The surface this nanobody covers on its target, a PqqD family protein, takes in a helix carrying both charged and hydrophobic side chains, a neighbouring strand with its flanking loops, the start of another helix, and an N-terminal stretch rich in proline and tryptophan.

Target sequence: MPPWWPFRECKRRIDMIRSDEFIKRKIGTQFVIVAVGTASKKFSGMISVNSTGSFIWDQLEKNITMDELVAALTDYYDIDAETARRDAEGFVDTLKGVGAIAE

Starting nanobody: QVQLVESGGGSVQAGGSLRLSCAASGYTSSRDPYAWFRQAPGKGDERVAVILSAFGLINYADSVKGRFTISQDNAKNTVYLQMNSLKPEDTALYYCASRTYYSGGGAEDNWGQGTQVTVSS

Folding the sequences together gives this model.
Amino acid sequence: MPPWWPFRECKRRIDMIRSDEFIKRKIGTQFVIVAVGTASKKFSGMISVNSTGSFIWDQLEKNITMDELVAALTDYYDIDAETARRDAEGFVDTLKGVGAIAE
Amino acid sequence: QVQLVESGGGSVQAGGSLRLSCAASGYTSSRDPYAWFRQAPGKGDERVAVILSAFGLINYADSVKGRFTISQDNAKNTVYLQMNSLKPEDTALYYCASRTYYSGGGAEDNWGQGTQVTVSS
Repeated sequence: MPPWWPFRECKRRIDMIRSDEFIKRKIGTQFVIVAVGTASKKFSGMISVNSTGSFIWDQLEKNITMDELVAALTDYYDIDAETARRDAEGFVDTLKGVGAIAE
Repeated sequence: QVQLVESGGGSVQAGGSLRLSCAASGYTSSRDPYAWFRQAPGKGDERVAVILSAFGLINYADSVKGRFTISQDNAKNTVYLQMNSLKPEDTALYYCASRTYYSGGGAEDNWGQGTQVTVSS
């Protein structure tokens, strides 16, 4: 089965960490996440994100569980845990789909 | 369950423009990720664009970067693909997809049936 869906099936992993082969840059009021080095062969585009996406990206600098990521979101933003979890799972799955989460 | 219905396809000459719409209904959230895919004759599926509005996340395939724009209207539960500077190589069945995330856990993939885009030289 070809991986045609941009989001990989969510695995119920205990922890997650962003790939060192992607860097974040600020462009105006937006942020971009781009592949560098050998990862640029597999992913040739830019991922644009807003400040919330930039915040999640920063939390993924070190190993973090989904529960801890949700807690960071609810602590920083005025959103309930159920909304935060839904958002975080979608974001992490999207990053996994482009190889931006280390395995 | 989620239903995705595409519209706006058609025939256009090279250099022209079209705007595709993906209307979502059922158990939907504007906060879930959406994507446009295309299937050209004789080739596999290509992911054209991805949007996750809650994080301002947008990504394009290199083949369409600078020509296509994905956007979302939360009030209408609709995702758009503005296609400019169309080329014959853009001829394909275009379909949208989404992944619904449930608050109690789990996820579900949803696909539309697609809308045909034909670009003549």

All structures and binding outcomes here come from a prediction model, and none has been measured. Residues are numbered sequentially along each chain, without an antibody numbering scheme. Every substitution is in the binder, and each round is compared with the working design, meaning the best one so far.

Does the binder attach to the target better after D32M?

Prediction: No, it attaches less well. In CDR1, D32 forms a salt bridge with target R86. Methionine has no charge to offer the arginine and finds no lasting contact, while binder Y101 also loses its backbone hydrogen bond to R86. These losses probably explain the drop, and D32 stays.

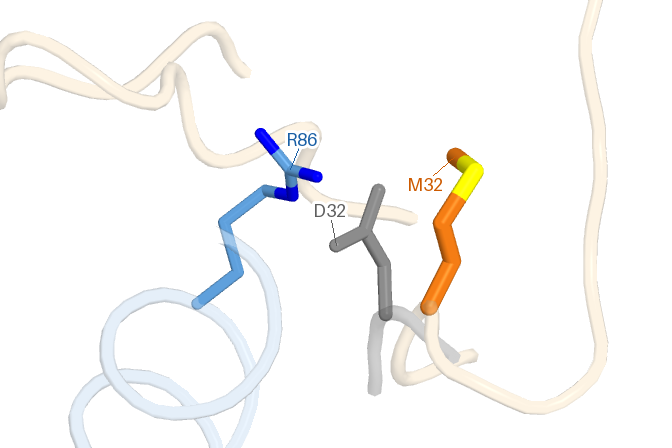
D32M beside target R86, with the old side chain in gray, the new one in orange and the target in blue. Dashes in these pictures mark polar contacts in a single prediction; only those that persist from model to model count as bonds in the text.

With L52R, does the binder become less sticky toward the target?

Prediction: Yes, far less sticky. L52, in CDR2, rests against target F91, and with arginine there the model cannot place the binder reliably. Burying a long, charged side chain against a hydrophobic patch is the likely problem. The starting design stands.

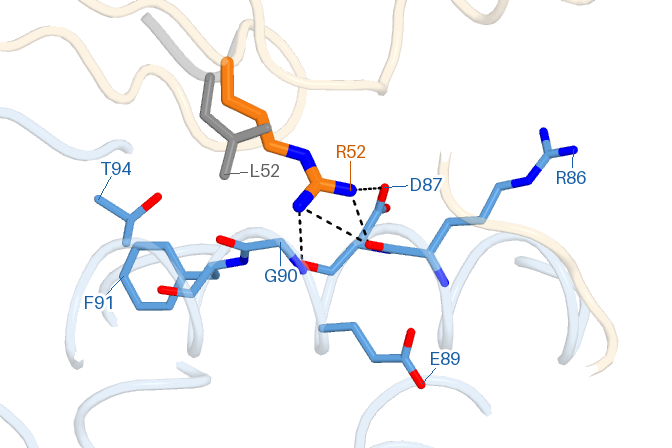
L52R with target R86, D87, E89, G90, F91 and T94.

Could A107S and D109A together weaken the interaction?

Prediction: Unlikely; they should strengthen it. Neither CDR3 position has a stable partner beforehand. S107 still has none, but A109 now meets target P6, and the design improves even though binder R99 loses its salt bridge to target D93. Alanine plausibly suits a proline neighbour better than aspartate does, though neither substitution can be credited alone. Both enter the working design.

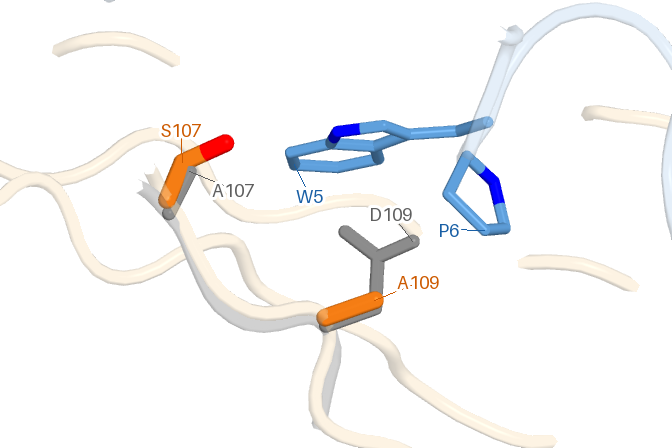
D109A and A107S with target W5 and P6.

What is the effect of L52I on binding?

Prediction: Positive. The side chain trades its contact with target F91 for one with T94, and binder P33 settles against target G90. Isoleucine is as large and as greasy as leucine but branches closer to the backbone, so this looks like a better fit of shape against the helix. I52 is carried forward.

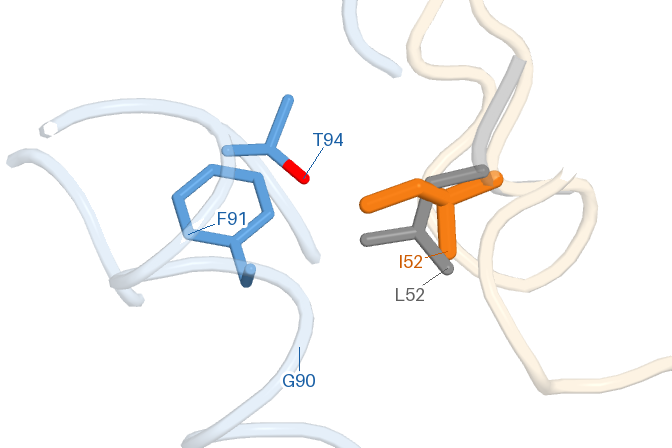
L52I with target G90, F91 and T94.

Do F55L and Y101K together make the binder attach better?

Prediction: No, it attaches less well. In CDR2, leucine keeps most of the phenylalanine's contacts but no longer reaches target I56. In CDR3, lysine forms a salt bridge with target E89 but gives up the tyrosine's contacts with G90 and D93, including the hydrogen bond to D93. Losing either ring could be responsible, and neither substitution is kept.

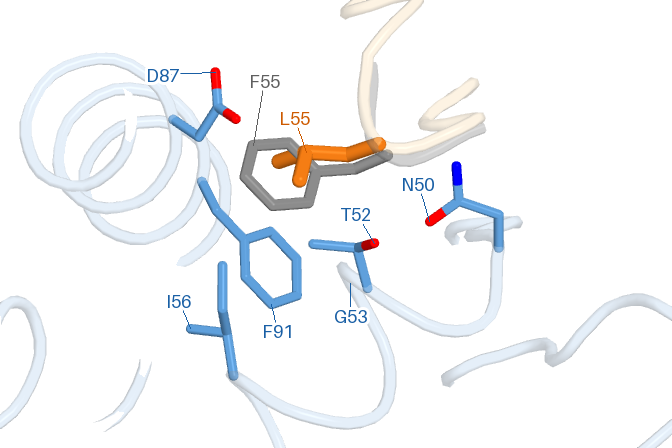
F55L among target N50, T52, G53, I56, D87 and F91.

Is the G105W variant less sticky toward the target?

Prediction: Yes, much less sticky. G105 in CDR3 only grazes target E89, and with tryptophan no convincing bound arrangement emerges. The loop may simply have no room for so large a ring system. Glycine stays.

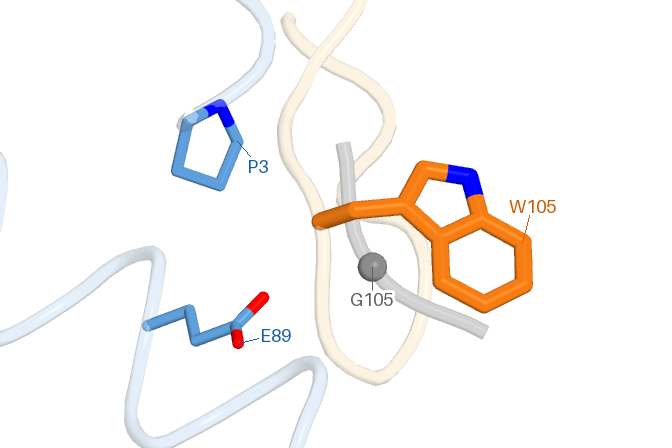
G105W with target P3 and E89.

Could G56L weaken the interaction?

Prediction: Unlikely; it should stay similar. This CDR2 glycine lies at the fringe of target S48, V49 and N50, and leucine makes firmer contact with N50. A greasy group against a polar side chain probably earns little, and the working design is unchanged.

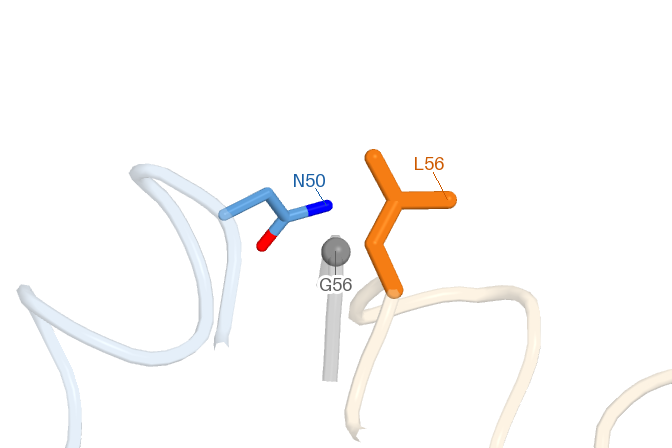
G56L beside target N50.

What does I52Y do to binding?

Prediction: Negative. Tyrosine lies against target G90 in place of T94. Binder P33 loses its own contact with target G90, and binder L57 comes away from target T94. The larger ring seems to crowd its neighbours at a site suited to a medium aliphatic side chain, so I52 remains.

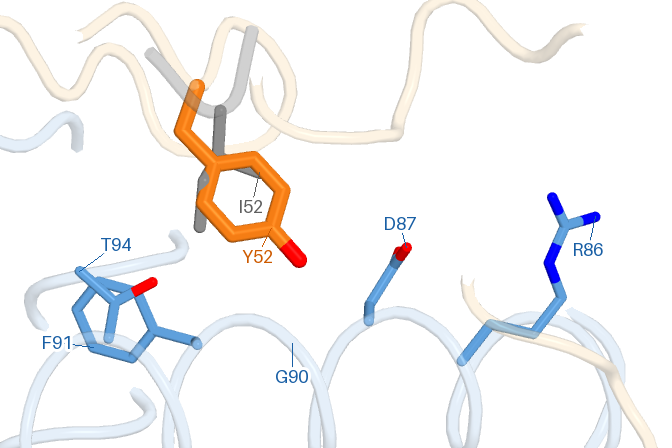
I52Y with target R86, D87, G90, F91 and T94.

After Y101T, does the binder hold the target better?

Prediction: No, it holds less well. Y101 stretches along the target helix over R86, E89, G90 and D93, and hydrogen bonds to D93. Threonine retains only R86 and E89, presumably because it is too short to span the rest. Gains elsewhere, including a salt bridge from binder D32 to target R86, do not compensate. Tyrosine stays.

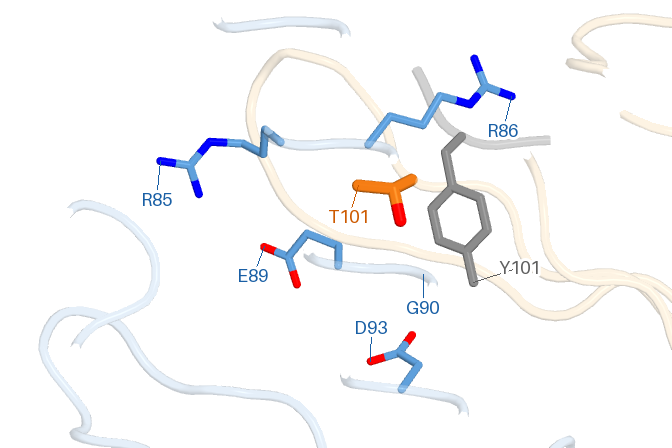
Y101T with target R85, R86, E89, G90 and D93.

With F55A and Y102T, does the binder become less sticky?

Prediction: Yes, far less sticky. A55 keeps the backbone hydrogen bond to target N50 and the contact with F91, but leaves T52, G53, I56 and D87 uncovered. In CDR3, position 102 loses only a glancing touch on target R86 and E89. The vacated pocket is the likelier cause, although the paired change cannot prove it. Both are dropped.

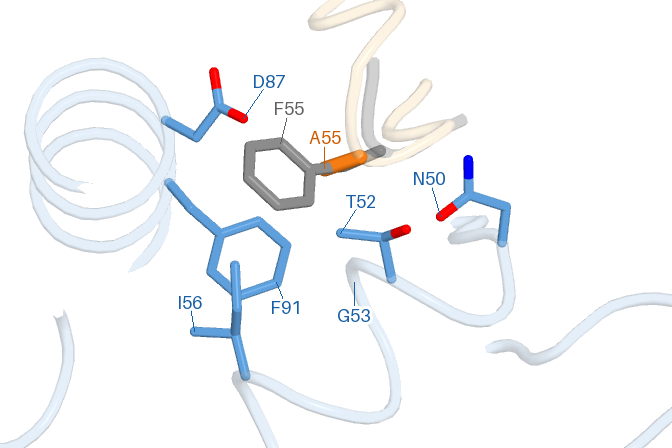
F55A among target N50, T52, G53, I56, D87 and F91.

Could N59V loosen the binder's grip on the target?

Prediction: Unlikely; it should strengthen it greatly. In CDR2, N59 touches target I47 and hydrogen bonds to the backbone of M46. Valine nestles against both F43 and I47, while binder Y60 now pairs backbone to backbone with target M46. Nearby, binder V50 picks up target T94 as I52 shifts to target G90, and binder L57 leaves target I47. Valine is hydrophobic and favors extended backbones, so it probably suits both the greasy patch and the strand pairing. V59 joins the working design.

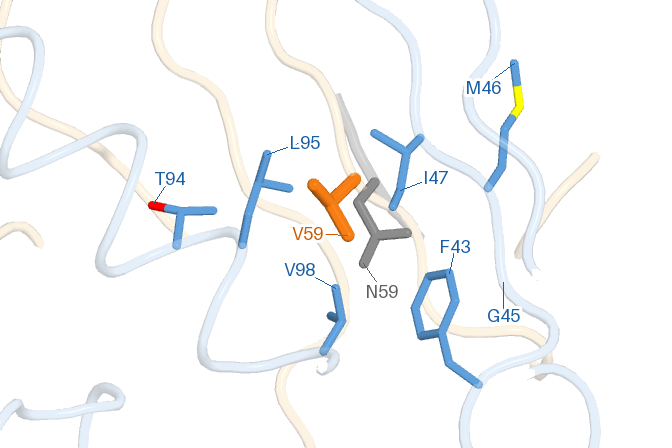
N59V with target F43, G45, M46, I47, T94, L95 and V98.

How does G105A affect binding?

Prediction: Neutral. The glycine, now just brushing target R85, becomes an alanine with no persistent contact. Binder P33 and W111 lose touch with target W5 and P3, respectively, at no evident cost. The loop apparently accepts a methyl group where it could not accept tryptophan, but the working design keeps glycine.

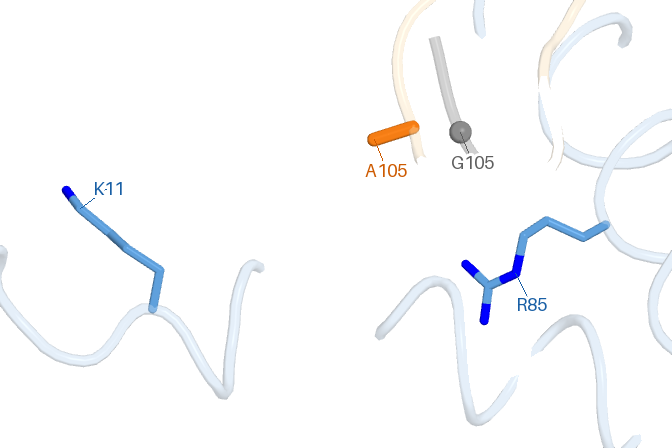
G105A with target K11 and R85.

Does Y34A help the binder attach?

Prediction: No, it attaches less well. Y34 in CDR1 hardly reaches target W5, so its direct contact explains little. With alanine, binder I52 loses target G90 and binder F55 loses target G53, although other contacts appear. The tyrosine may help support the binding loops, and it is retained.

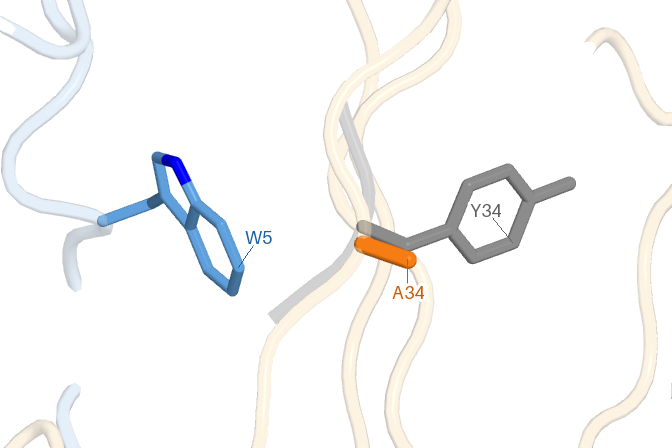
Y34A beside target W5.

Does A35I leave the binder less sticky?

Prediction: Yes, much less sticky. A35 in CDR1 sits directly against target W5. Isoleucine loses that contact, binder P33 parts from target W5 and G90, and binder I52 also leaves G90. Alanine's small size likely leaves a space for the tryptophan that a branched side chain would fill. A35 stays.

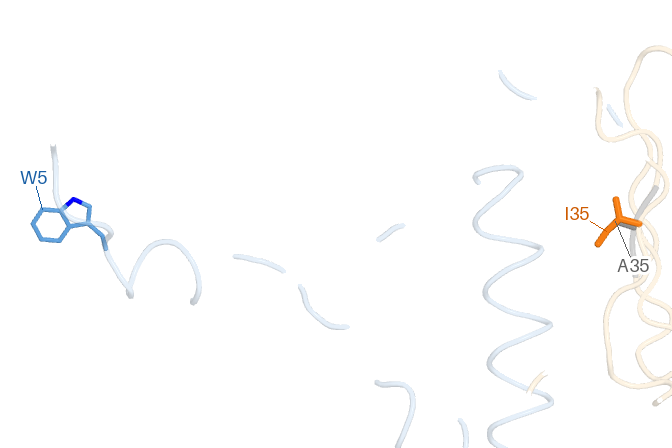
A35I beside target W5.

Could Y34L combined with Y101H weaken the interaction?

Prediction: Yes, it likely weakens it a great deal. L34 skims target W5 much as the tyrosine does. H101 keeps target R86 but loses E89, G90 and D93, along with the hydrogen bond. Reduced coverage of the helix is a plausible cause, but position 34 has already proved sensitive, so both may contribute. Neither is kept.

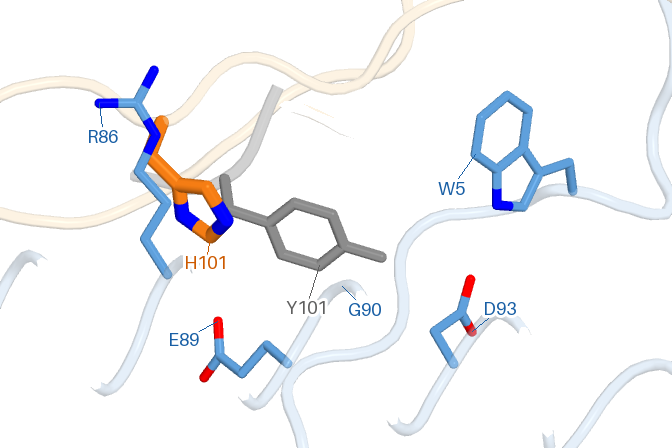
Y101H with target W5, R86, E89, G90 and D93.

What is the effect of S98F on binding?

Prediction: Negative. Neither residue at this CDR3 position holds on to the target, so the effect appears indirect. Binder P33 loses target W5 and G90, and binder I52 loses G90 too, suggesting that the added bulk displaces neighbouring loops. Serine stays.

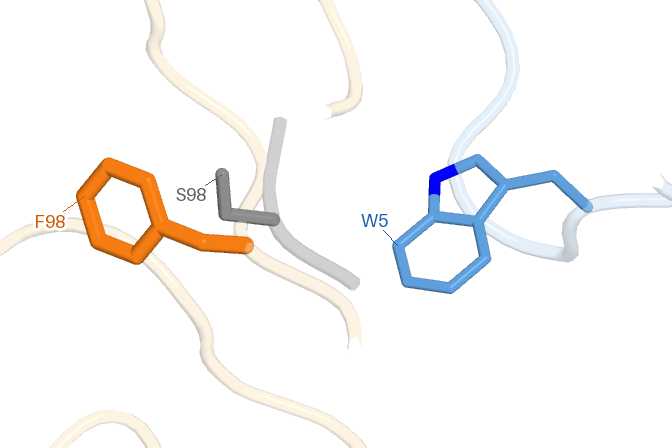
S98F with target W5.

Does the binder attach better with A54L?

Prediction: No, about as before. This CDR2 position keeps its backbone hydrogen bond to target N50, and leucine adds a contact with D87. Meanwhile binder I52 and W111 lose target G90 and P3, respectively. The gain and losses may cancel, and A54 remains.

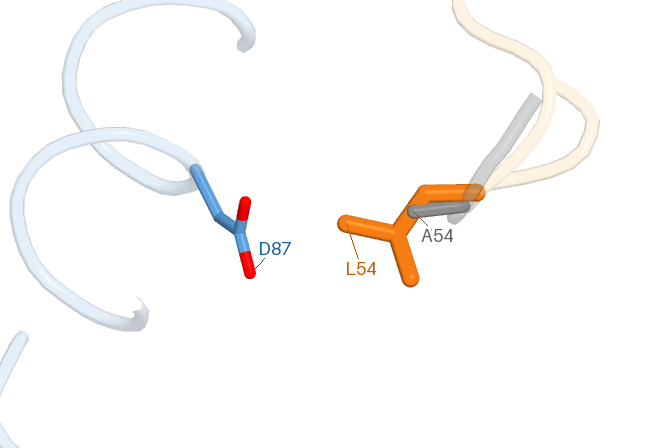
A54L beside target D87.

With R31N and Y101R, does the binder become less sticky?

Prediction: Yes, far less sticky. In CDR1, R31 leans on target T83 and forms a salt bridge with D87, whereas asparagine keeps only D87, through a neutral hydrogen bond. R101 gains salt bridges to target E89 and D93 but no longer covers G90. Exposed charge pairs may be a poor trade for a flat ring, though the loss of R31 could matter as much. Both substitutions are discarded.

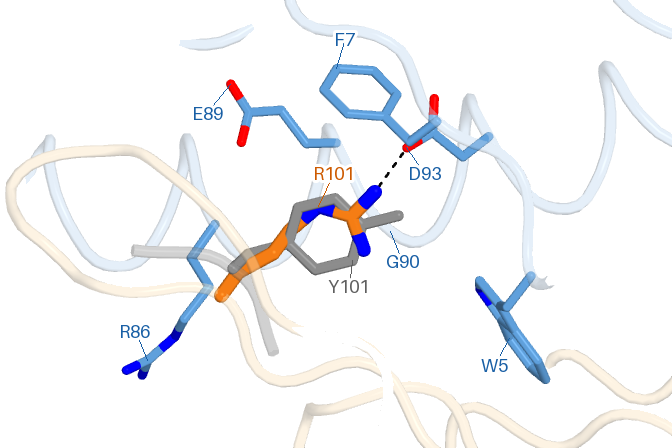
Y101R with target W5, F7, R86, E89, G90 and D93.

The best design overall carries L52I, N59V, A107S and D109A. It is predicted to bind far better than the starting nanobody, with a confidently modelled interface.

Final sequence: QVQLVESGGGSVQAGGSLRLSCAASGYTSSRDPYAWFRQAPGKGDERVAVIISAFGLIVYADSVKGRFTISQDNAKNTVYLQMNSLKPEDTALYYCASRTYYSGGGSEANWGQGTQVTVSS

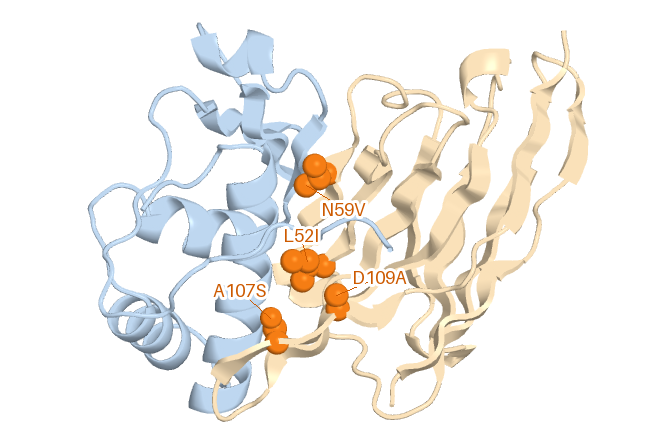
The final complex, with the target in pale blue, the binder in pale orange and the side chains that differ from the start as orange spheres.

For this target, the predictions favor a binder that pairs with the exposed strand and covers the hydrophobic surface beside it. Binder F55, I58 and Y60 make backbone hydrogen bonds with target N50, S48 and M46, and a compact, hydrophobic valine at 59 meets target F43 and I47. Position 55 appears best served by an aromatic ring reaching target I56 and F91, and position 52 by a medium aliphatic side chain, with isoleucine the best of those tried.

Along the helix, the favored designs keep binder Y101 lying over target G90 and hydrogen bonding to D93, and a positive R31 opposite target D87. At the target's N-terminus, they offer W5 a small alanine at binder position 35, with binder W111 covering target P2, P3 and W4. They also retain binder D32 and Y34 and carry S107 and A109 as a pair, although none of these has a steady contact in the final model.

The predictions argue against arginine or a large ring at 52, added bulk at 35 or 98, a very large residue at 105, and replacing the aromatics at 34, 55 or 101. Leucine at 54 or 56 adds contact with no predicted gain, so a side chain's fit seems to count for more than simply touching more of the target.